The target is an anti-sigma factor antagonist from Actinomycetes.

Target sequence: MSPLTTTHHATATGPVLRVGGDLDYEHAPALREHVERVVLTPGQCLTVDLSDLQFCDSSGITALLAARRHTQAAGAALVLAHVPANTLRILAIVGLDQVFTIHPGSGTV

Starting antibody Fv, numbered sequentially along each chain: VH: EVQLVESGGGLVQPGGSLRLSCAASGFTFSSYFMSWVRQAPGKGLEWVSLIRASNGRTYYADSVKGRFTISRDNSKNTLYLQMNSLRAEDTAVYYCARDISDYYPRALDVWGQGTLVTVSS VL: DIQMTQSPSSLSASVGDRVTITCQASQDILIFLNWYQQKPGKAPKLLIYDASNLHTGVPSRFSGSGSGTDFTFTISSLQPEDIATYYCQQGFSTVSTFGQGTKVEIK

Predicted structure:
Amino acid sequence: MSPLTTTHHATATGPVLRVGGDLDYEHAPALREHVERVVLTPGQCLTVDLSDLQFCDSSGITALLAARRHTQAAGAALVLAHVPANTLRILAIVGLDQVFTIHPGSGTV
Amino acid sequence: EVQLVESGGGLVQPGGSLRLSCAASGFTFSSYFMSWVRQAPGKGLEWVSLIRASNGRTYYADSVKGRFTISRDNSKNTLYLQMNSLRAEDTAVYYCARDISDYYPRALDVWGQGTLVTVSS
Amino acid sequence: DIQMTQSPSSLSASVGDRVTITCQASQDILIFLNWYQQKPGKAPKLLIYDASNLHTGVPSRFSGSGSGTDFTFTISSLQPEDIATYYCQQGFSTVSTFGQGTKVEIK
Repeated sequence: MSPLTTTHHATATGPVLRVGGDLDYEHAPALREHVERVVLTPGQCLTVDLSDLQFCDSSGITALLAARRHTQAAGAALVLAHVPANTLRILAIVGLDQVFTIHPGSGTV
Repeated sequence: EVQLVESGGGLVQPGGSLRLSCAASGFTFSSYFMSWVRQAPGKGLEWVSLIRASNGRTYYADSVKGRFTISRDNSKNTLYLQMNSLRAEDTAVYYCARDISDYYPRALDVWGQGTLVTVSS
Repeated sequence: DIQMTQSPSSLSASVGDRVTITCQASQDILIFLNWYQQKPGKAPKLLIYDASNLHTGVPSRFSGSGSGTDFTFTISSLQPEDIATYYCQQGFSTVSTFGQGTKVEIK
């Protein structure tokens, strides 16, 4: 079983939200709820670390978009880190690989 | 040369059980997401269930959740649907279908011919 | 579940006519909308995936467009062999749903 796991911790440049497991229709609401609890101040960057992500579908992509809108509303930026190759393929299908800021090295796994 | 062939349909009484099989050939079965889709006589298509390629995680339509179980045996290139507690509204042709994508469910590009399940007293 | 509503439920047209079918999703599904053809007595056949991509071997008279909640399927010049029921299907969620179908007949 690959339930969704979400945790975050603070760094000098902003919070890092680690997302693991299945980001699909069933679990997308949990990500949205966690992002709403992340404290962001203007000028910070929320890093979404996807290194433990096991699966992501189109519903998961929509949840990442909602996270981006939330950070923008707070005056902050969002960066995706360690994006798995399969998730990057989904982003590319919808052109969102051009919308998200994605750290180098994504898609290598 | 990709083929899916369903079998195991038949007449069953309400409350009964039936197991459908879908034999796959001409592709690497273990790499593909697989679905069951049904069609009641004279009606439209209804998606029933999906099983992932990698870890075997399963998904169900609300109408069958708790009663039907999808499974696969990759060593036999076979998809299964165990149907328990059958009801008259489960009467349909059941299709086995392959997802076009090997990394998330997307679209069903190969279909079997279907097998008829009739649930009647 | 994401509800898919097709329009119309049936239509009749002449050979050579342009035929348009619409599909509306109950929520934003981006581009993840597929179209299938089902001829009488046969299994469905994938025509278009991800709103606008023709599946291999599908004639170019078939096309699709749309994003978000509103999608359109078009047959540019209806042929006799296009008599079928057409279904949309959202591939957005692991819990997929089909539209109710559109029956296309030749006058």

Every structure and outcome here is a computational prediction, and none comes from an experiment.

## Step 1: VH Y59->L

VH Y59->L, in CDR-H2, ranks worse than the starting design, which remains the baseline. The tyrosine forms a hydrogen bond to target D24, something a leucine side chain cannot do. The variant has no reliable pose, so the loss of that bond is a likely but unconfirmed cause.

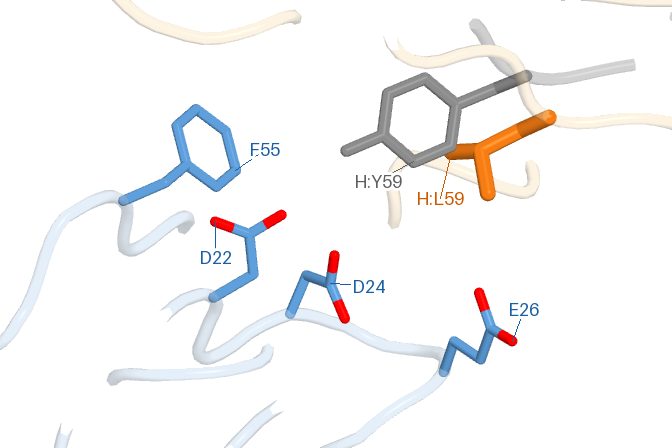
VH Y59->L with target D22, D24, E26 and F55, showing the old side chain in gray, the new one in orange and target residues in blue. Dashes in these pictures mark polar contacts in a single prediction; the discussion ignores those that don't recur across predictions.

## Step 2: VL L30->A

In CDR-L1, VL L30->A scores far below the baseline and is dropped. The leucine rests against V94, a hydrophobic residue on a target helix. Alanine is probably too short to keep that contact, although the variant's placement is too uncertain to tell.

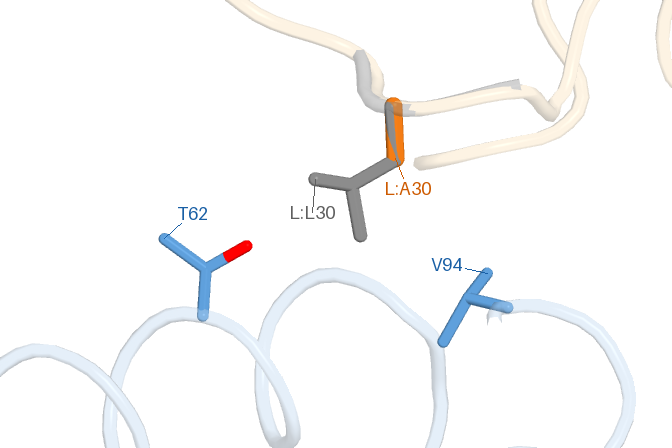
VL L30->A with target T62 and V94, the variant laid onto the earlier design's pose.

## Step 3: VL I31->F

Next door, VL I31->F is predicted to weaken binding greatly, and the isoleucine stays. It too lies against target V94. Phenylalanine is still hydrophobic, but it replaces a compact branched group with a broad ring. Poor fit is a plausible explanation, with no dependable model of the complex to confirm it.

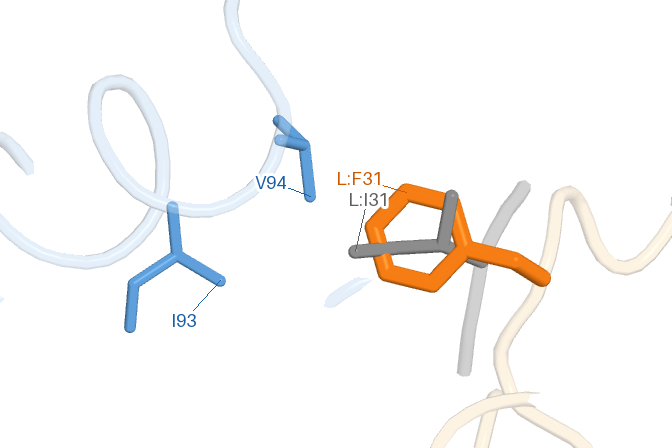
VL I31->F with target I93 and V94.

## Step 4: VL T94->N

The CDR-L3 substitution VL T94->N is inferior by the score and is set aside. Threonine sits against F55 and D57 in a target loop, offering both a methyl group and a hydroxyl. Asparagine's longer amide may suit that space less well, but the pose is too uncertain to trace new contacts.

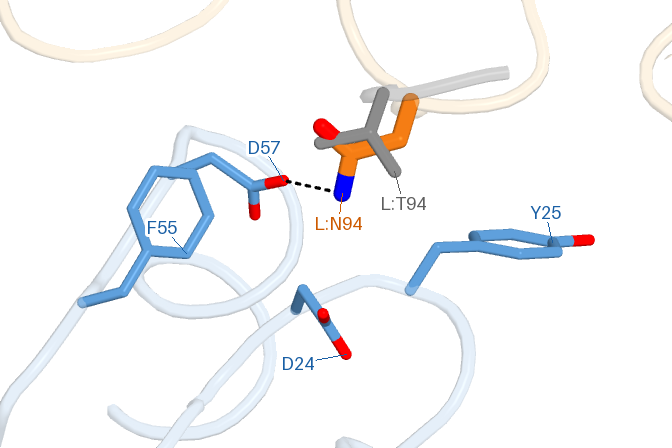
VL T94->N with target D24, Y25, F55 and D57.

## Step 5: VH Y103->L

With VH Y103->L in CDR-H3, the design ranks about level with the baseline, which keeps its tyrosine. Leucine touches the same helical target residues, N86 and R89, and elsewhere VL F92 gains a backbone hydrogen bond to target S59. This position appears to need neither the ring nor the hydroxyl when a sizeable hydrophobic side chain stands in.

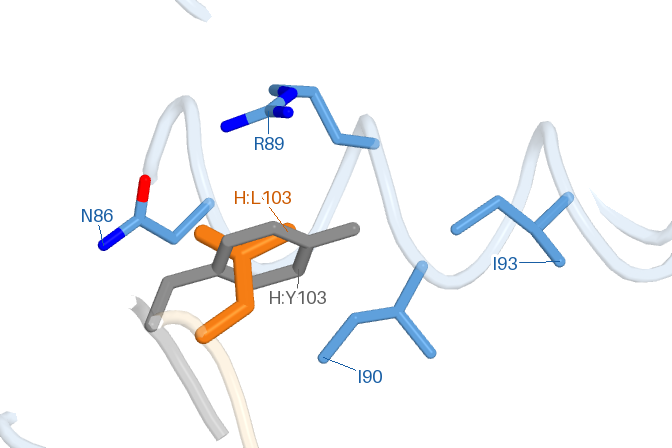
VH Y103->L with target N86, R89, I90 and I93.

## Step 6: VH R106->Y

VH R106->Y, also in CDR-H3, is expected to reduce affinity and is not kept. The arginine only grazes target I93, and the tyrosine variant cannot be placed with confidence. The contacts therefore leave this result unexplained.

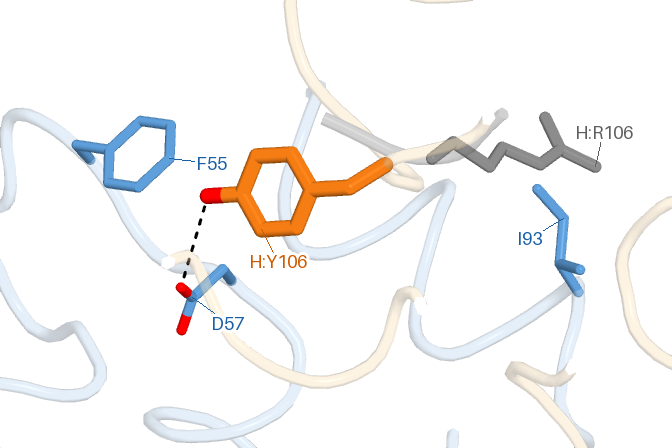
VH R106->Y with target F55, D57 and I93.

## Step 7: VL F92->H

VL F92->H, in CDR-L3, scores far above the starting design and becomes the baseline. Phenylalanine simply leans on the helical target residues S58 and S59. Histidine keeps those contacts, adds a side-chain hydrogen bond to S58, and forms backbone-to-backbone hydrogen bonds with both serines. VL Q27 also gains a hydrogen bond to target Y25, while the one from VH Y59 to target D24 disappears.

A polar ring seems well matched to this serine patch, since it covers the surface much as phenylalanine does while also giving a hydroxyl a partner.

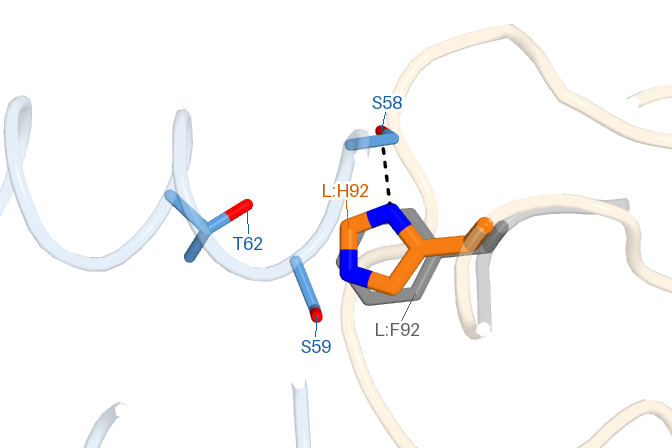
VL F92->H with target S58, S59 and T62.

## Step 8: VH F33->L

In CDR-H1, VH F33->L ranks worse than the new baseline and is discarded. The phenylalanine meets target F55, whereas leucine makes no lasting contact with the target. VH Y103 trades target R89 for F55 and a hydrogen bond to the C56 backbone, and VH R57 reaches target S2. VL H92 loses its backbone bond to target S58. The rearrangement apparently fails to make up for the missing ring against F55.

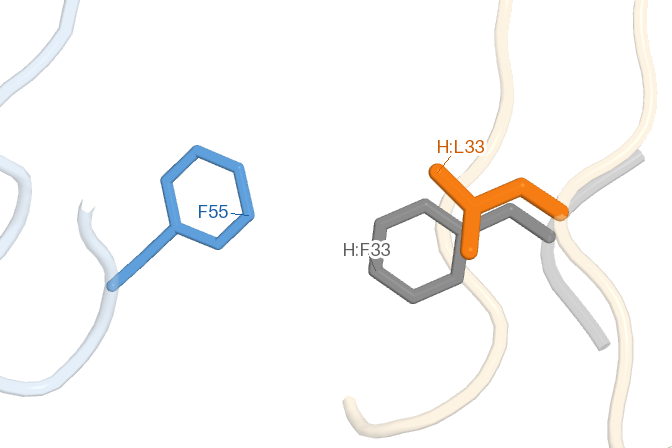
VH F33->L with target F55.

## Step 9: VH Y104->F

VH Y104->F, in CDR-H3, is predicted to strengthen binding and is carried forward. The tyrosine contacts target F55, D57 and I90, while phenylalanine settles against the helical pair I90 and I93. VH Y103 also picks up target I90, and VL L30 meets target I61, though VL H92 gives up its backbone bond to target S58. Removing the hydroxyl probably makes the ring a better partner for the isoleucines, which offer no side-chain hydrogen bonds.

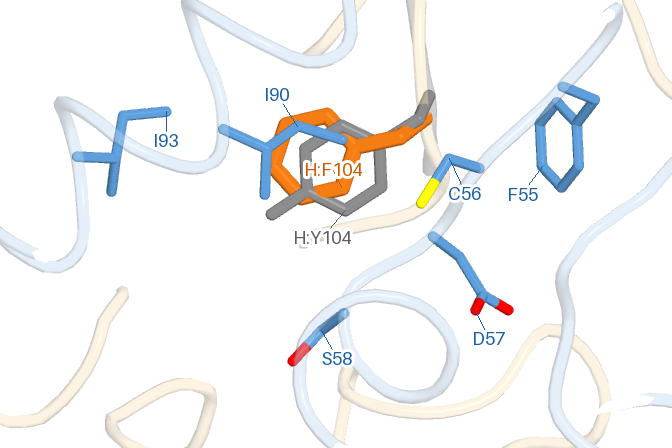
VH Y104->F with target F55, C56, D57, S58, I90 and I93.

## Step 10: VH F104->V / VL F32->S / VL D50->Y

Together, VH F104->V / VL F32->S / VL D50->Y score below the baseline, and none is retained. VH V104 keeps target I93 but loses I90. In CDR-L1, VL S32 hydrogen-bonds to target S58 but gives up the phenylalanine's coverage of I93 and V94. In CDR-L2, VL Y50 lies against target I93, which the aspartate only brushed.

Contacts from VH P105 to target F55 and from VL T94 to target D57 also vanish. Thinner coverage of the hydrophobic helix may be the cost, but no single substitution can be blamed.

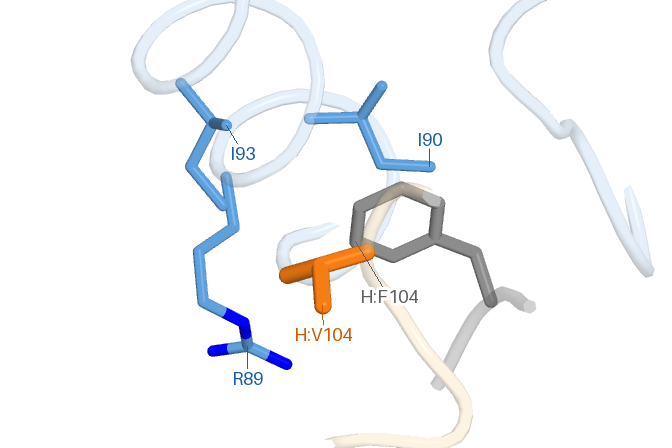
VH F104->V with target R89, I90 and I93, the old binder laid onto the new pose.

## Step 11: VH P105->L

VH P105->L is inferior to the baseline by the score, so the proline stays. In this baseline, the CDR-H3 proline touches target F55 and D57, while leucine holds no consistent contact. Neighboring VH F104 swaps target I93 for F55. Because proline restricts the backbone, it may both supply a contact and shape the loop so that VH F104 faces the helix.

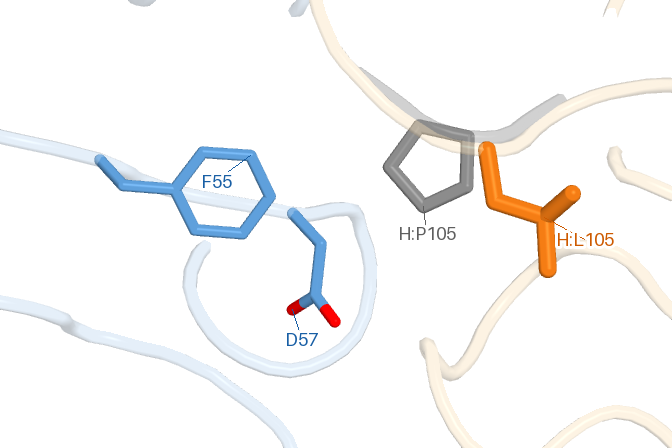
VH P105->L with target F55 and D57.

## Step 12: VH L108->F / VL G91->S / VL T94->S

The combination VH L108->F / VL G91->S / VL T94->S is expected to enhance affinity, and all three substitutions enter the baseline. Neither VH 108 in CDR-H3 nor VL 91 in CDR-L3 touches the target consistently, before or after. At VL 94, serine keeps threonine's backbone hydrogen bond to target D57 and adds a side-chain one, while giving up the packing against F55 and D57.

A small hydroxyl is a natural partner for aspartate. Still, the other two substitutions could influence loop shape, so the gain belongs to the set.

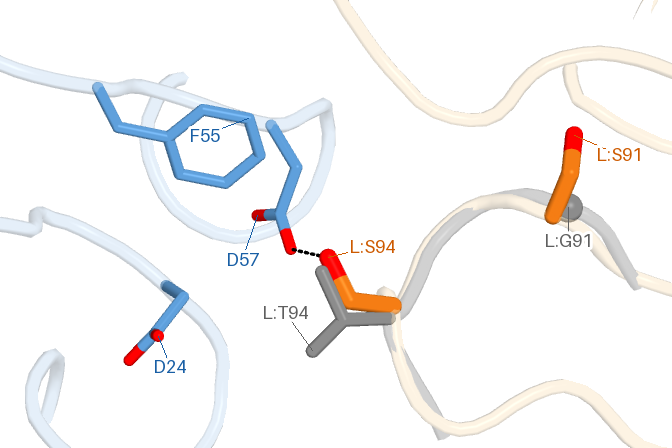
VL T94->S and VL G91->S with target D24, F55 and D57.

## Step 13: VL H92->L

VL H92->L ranks far worse than the baseline, and the histidine is retained. Leucine still rests on target S58 and S59 and keeps the backbone bond to S59, but it cannot form the side-chain hydrogen bond to S58. VL Q27 loses target Y25, and VH P105 loses target F55. A new salt bridge from VH R52 to target D24 and a contact from VL I31 to target I93 do not appear to compensate.

Both phenylalanine and leucine fare much worse than histidine here, which suggests that the site rewards hydrogen bonding as well as coverage.

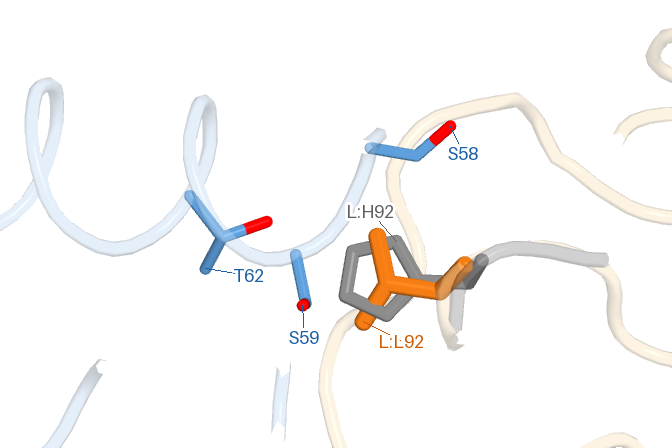
VL H92->L with target S58, S59 and T62.

## Step 14: VH R57->Y

In CDR-H2, VH R57->Y leaves predicted binding about the same, and the baseline is unchanged. Arginine forms a salt bridge with target D22 and both touches and hydrogen-bonds to S2. Tyrosine exchanges all of this for a contact with target M1. Perhaps the salt bridge is dispensable because VH R52 also pairs with D22, but the contacts alone do not explain the tie.

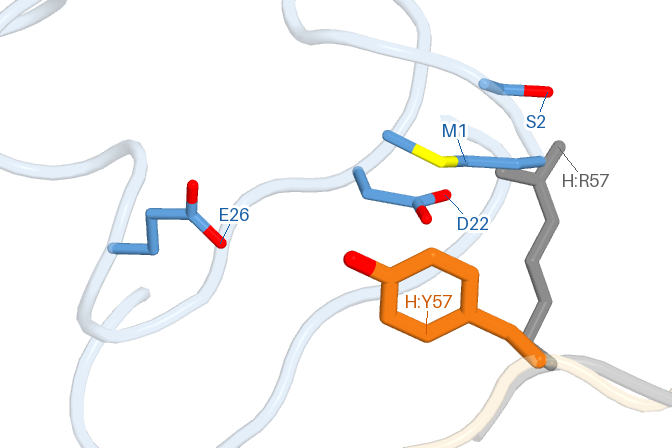
VH R57->Y with target M1, S2, D22 and E26.

## Step 15: VH Y103->V / VL L30->M / VL S91->A

Combining VH Y103->V / VL L30->M / VL S91->A is predicted to weaken binding sharply, and the set is dropped. VH V103 keeps target N86 and R89 but loses I90. VL M30 contacts target V94 instead of I61, and VL A91 just skims target S58, where the serine had no regular contact.

VL F32 also loses target I93, while VL H92 gains hydrogen bonds to the target serines. The lost hydrophobic contacts may outweigh those bonds, though the share of each substitution is unknown.

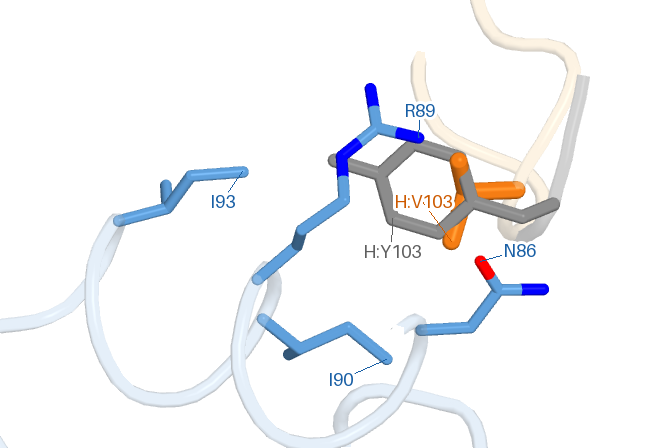
VH Y103->V with target N86, R89, I90 and I93.

## Step 16: VL S94->Y

VL S94->Y scores below the baseline and is not adopted. Serine bonds to target D57 through both backbone and side chain. The much larger tyrosine instead lies against target D24 and hydrogen-bonds to E26. VH Y59 loses its bond to D24, and VL Q27 no longer packs against target Y25. In return, VH F104 touches target D57 and VL H92 adds bonds to target S59.

Taken with the asparagine result, this suggests that VL 94 is best filled by a small hydroxyl-bearing residue next to D57.

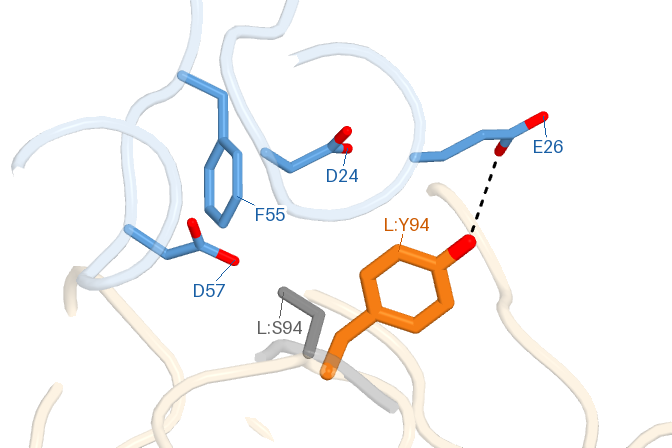
VL S94->Y with target D24, E26, F55 and D57.

## The resulting design

The best design is the baseline from step 12, carrying VH Y104->F / VH L108->F / VL G91->S / VL F92->H / VL T94->S. It ranks far better than the start, and its interface is predicted with confidence.

Final sequences: VH: EVQLVESGGGLVQPGGSLRLSCAASGFTFSSYFMSWVRQAPGKGLEWVSLIRASNGRTYYADSVKGRFTISRDNSKNTLYLQMNSLRAEDTAVYYCARDISDYFPRAFDVWGQGTLVTVSS VL: DIQMTQSPSSLSASVGDRVTITCQASQDILIFLNWYQQKPGKAPKLLIYDASNLHTGVPSRFSGSGSGTDFTFTISSLQPEDIATYYCQQSHSSVSTFGQGTKVEIK

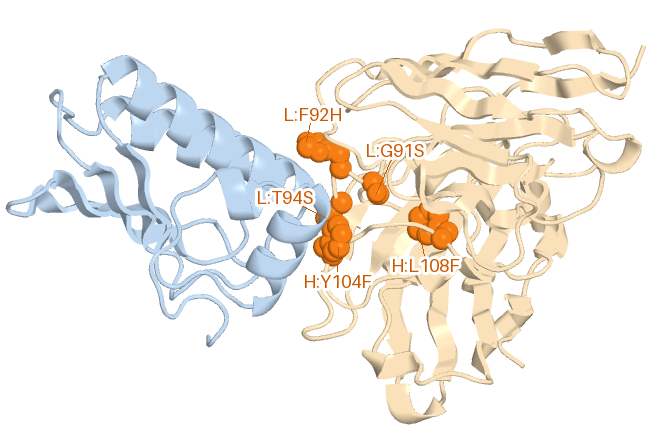
The whole final complex, with the target in pale blue, the binder in pale orange and side chains that differ from the start as orange spheres.

## What this target wants

The predictions favor hydrogen-bonding partners along target D57, S58 and S59. Histidine at VL 92 is the clearest gain from a single substitution, and serine at VL 94 pairs with D57. Nearby, VL I2, Q27 and S93 surround target Y25.

The hydrophobic target residues I61, I90, I93 and V94 appear to want closely fitted nonpolar cover, supplied by VH F104 and VL L30, I31 and F32, with VH Y103 extending to N86 and R89. Target F55 is best met by the rings of VH F33 and P105. At the acidic loop, VH R52 pairs with D22 and VH Y59 with D24. There is some latitude at VH 57, which tolerates tyrosine, and at VH 103, which tolerates leucine in the starting design.

The predictions argue against purely hydrophobic side chains at VL 92, larger ones at VL 94, alanine at VL 30 and phenylalanine at VL 31. They also disfavor tyrosine at VH 106 and leucine in place of VH F33, Y59 or P105.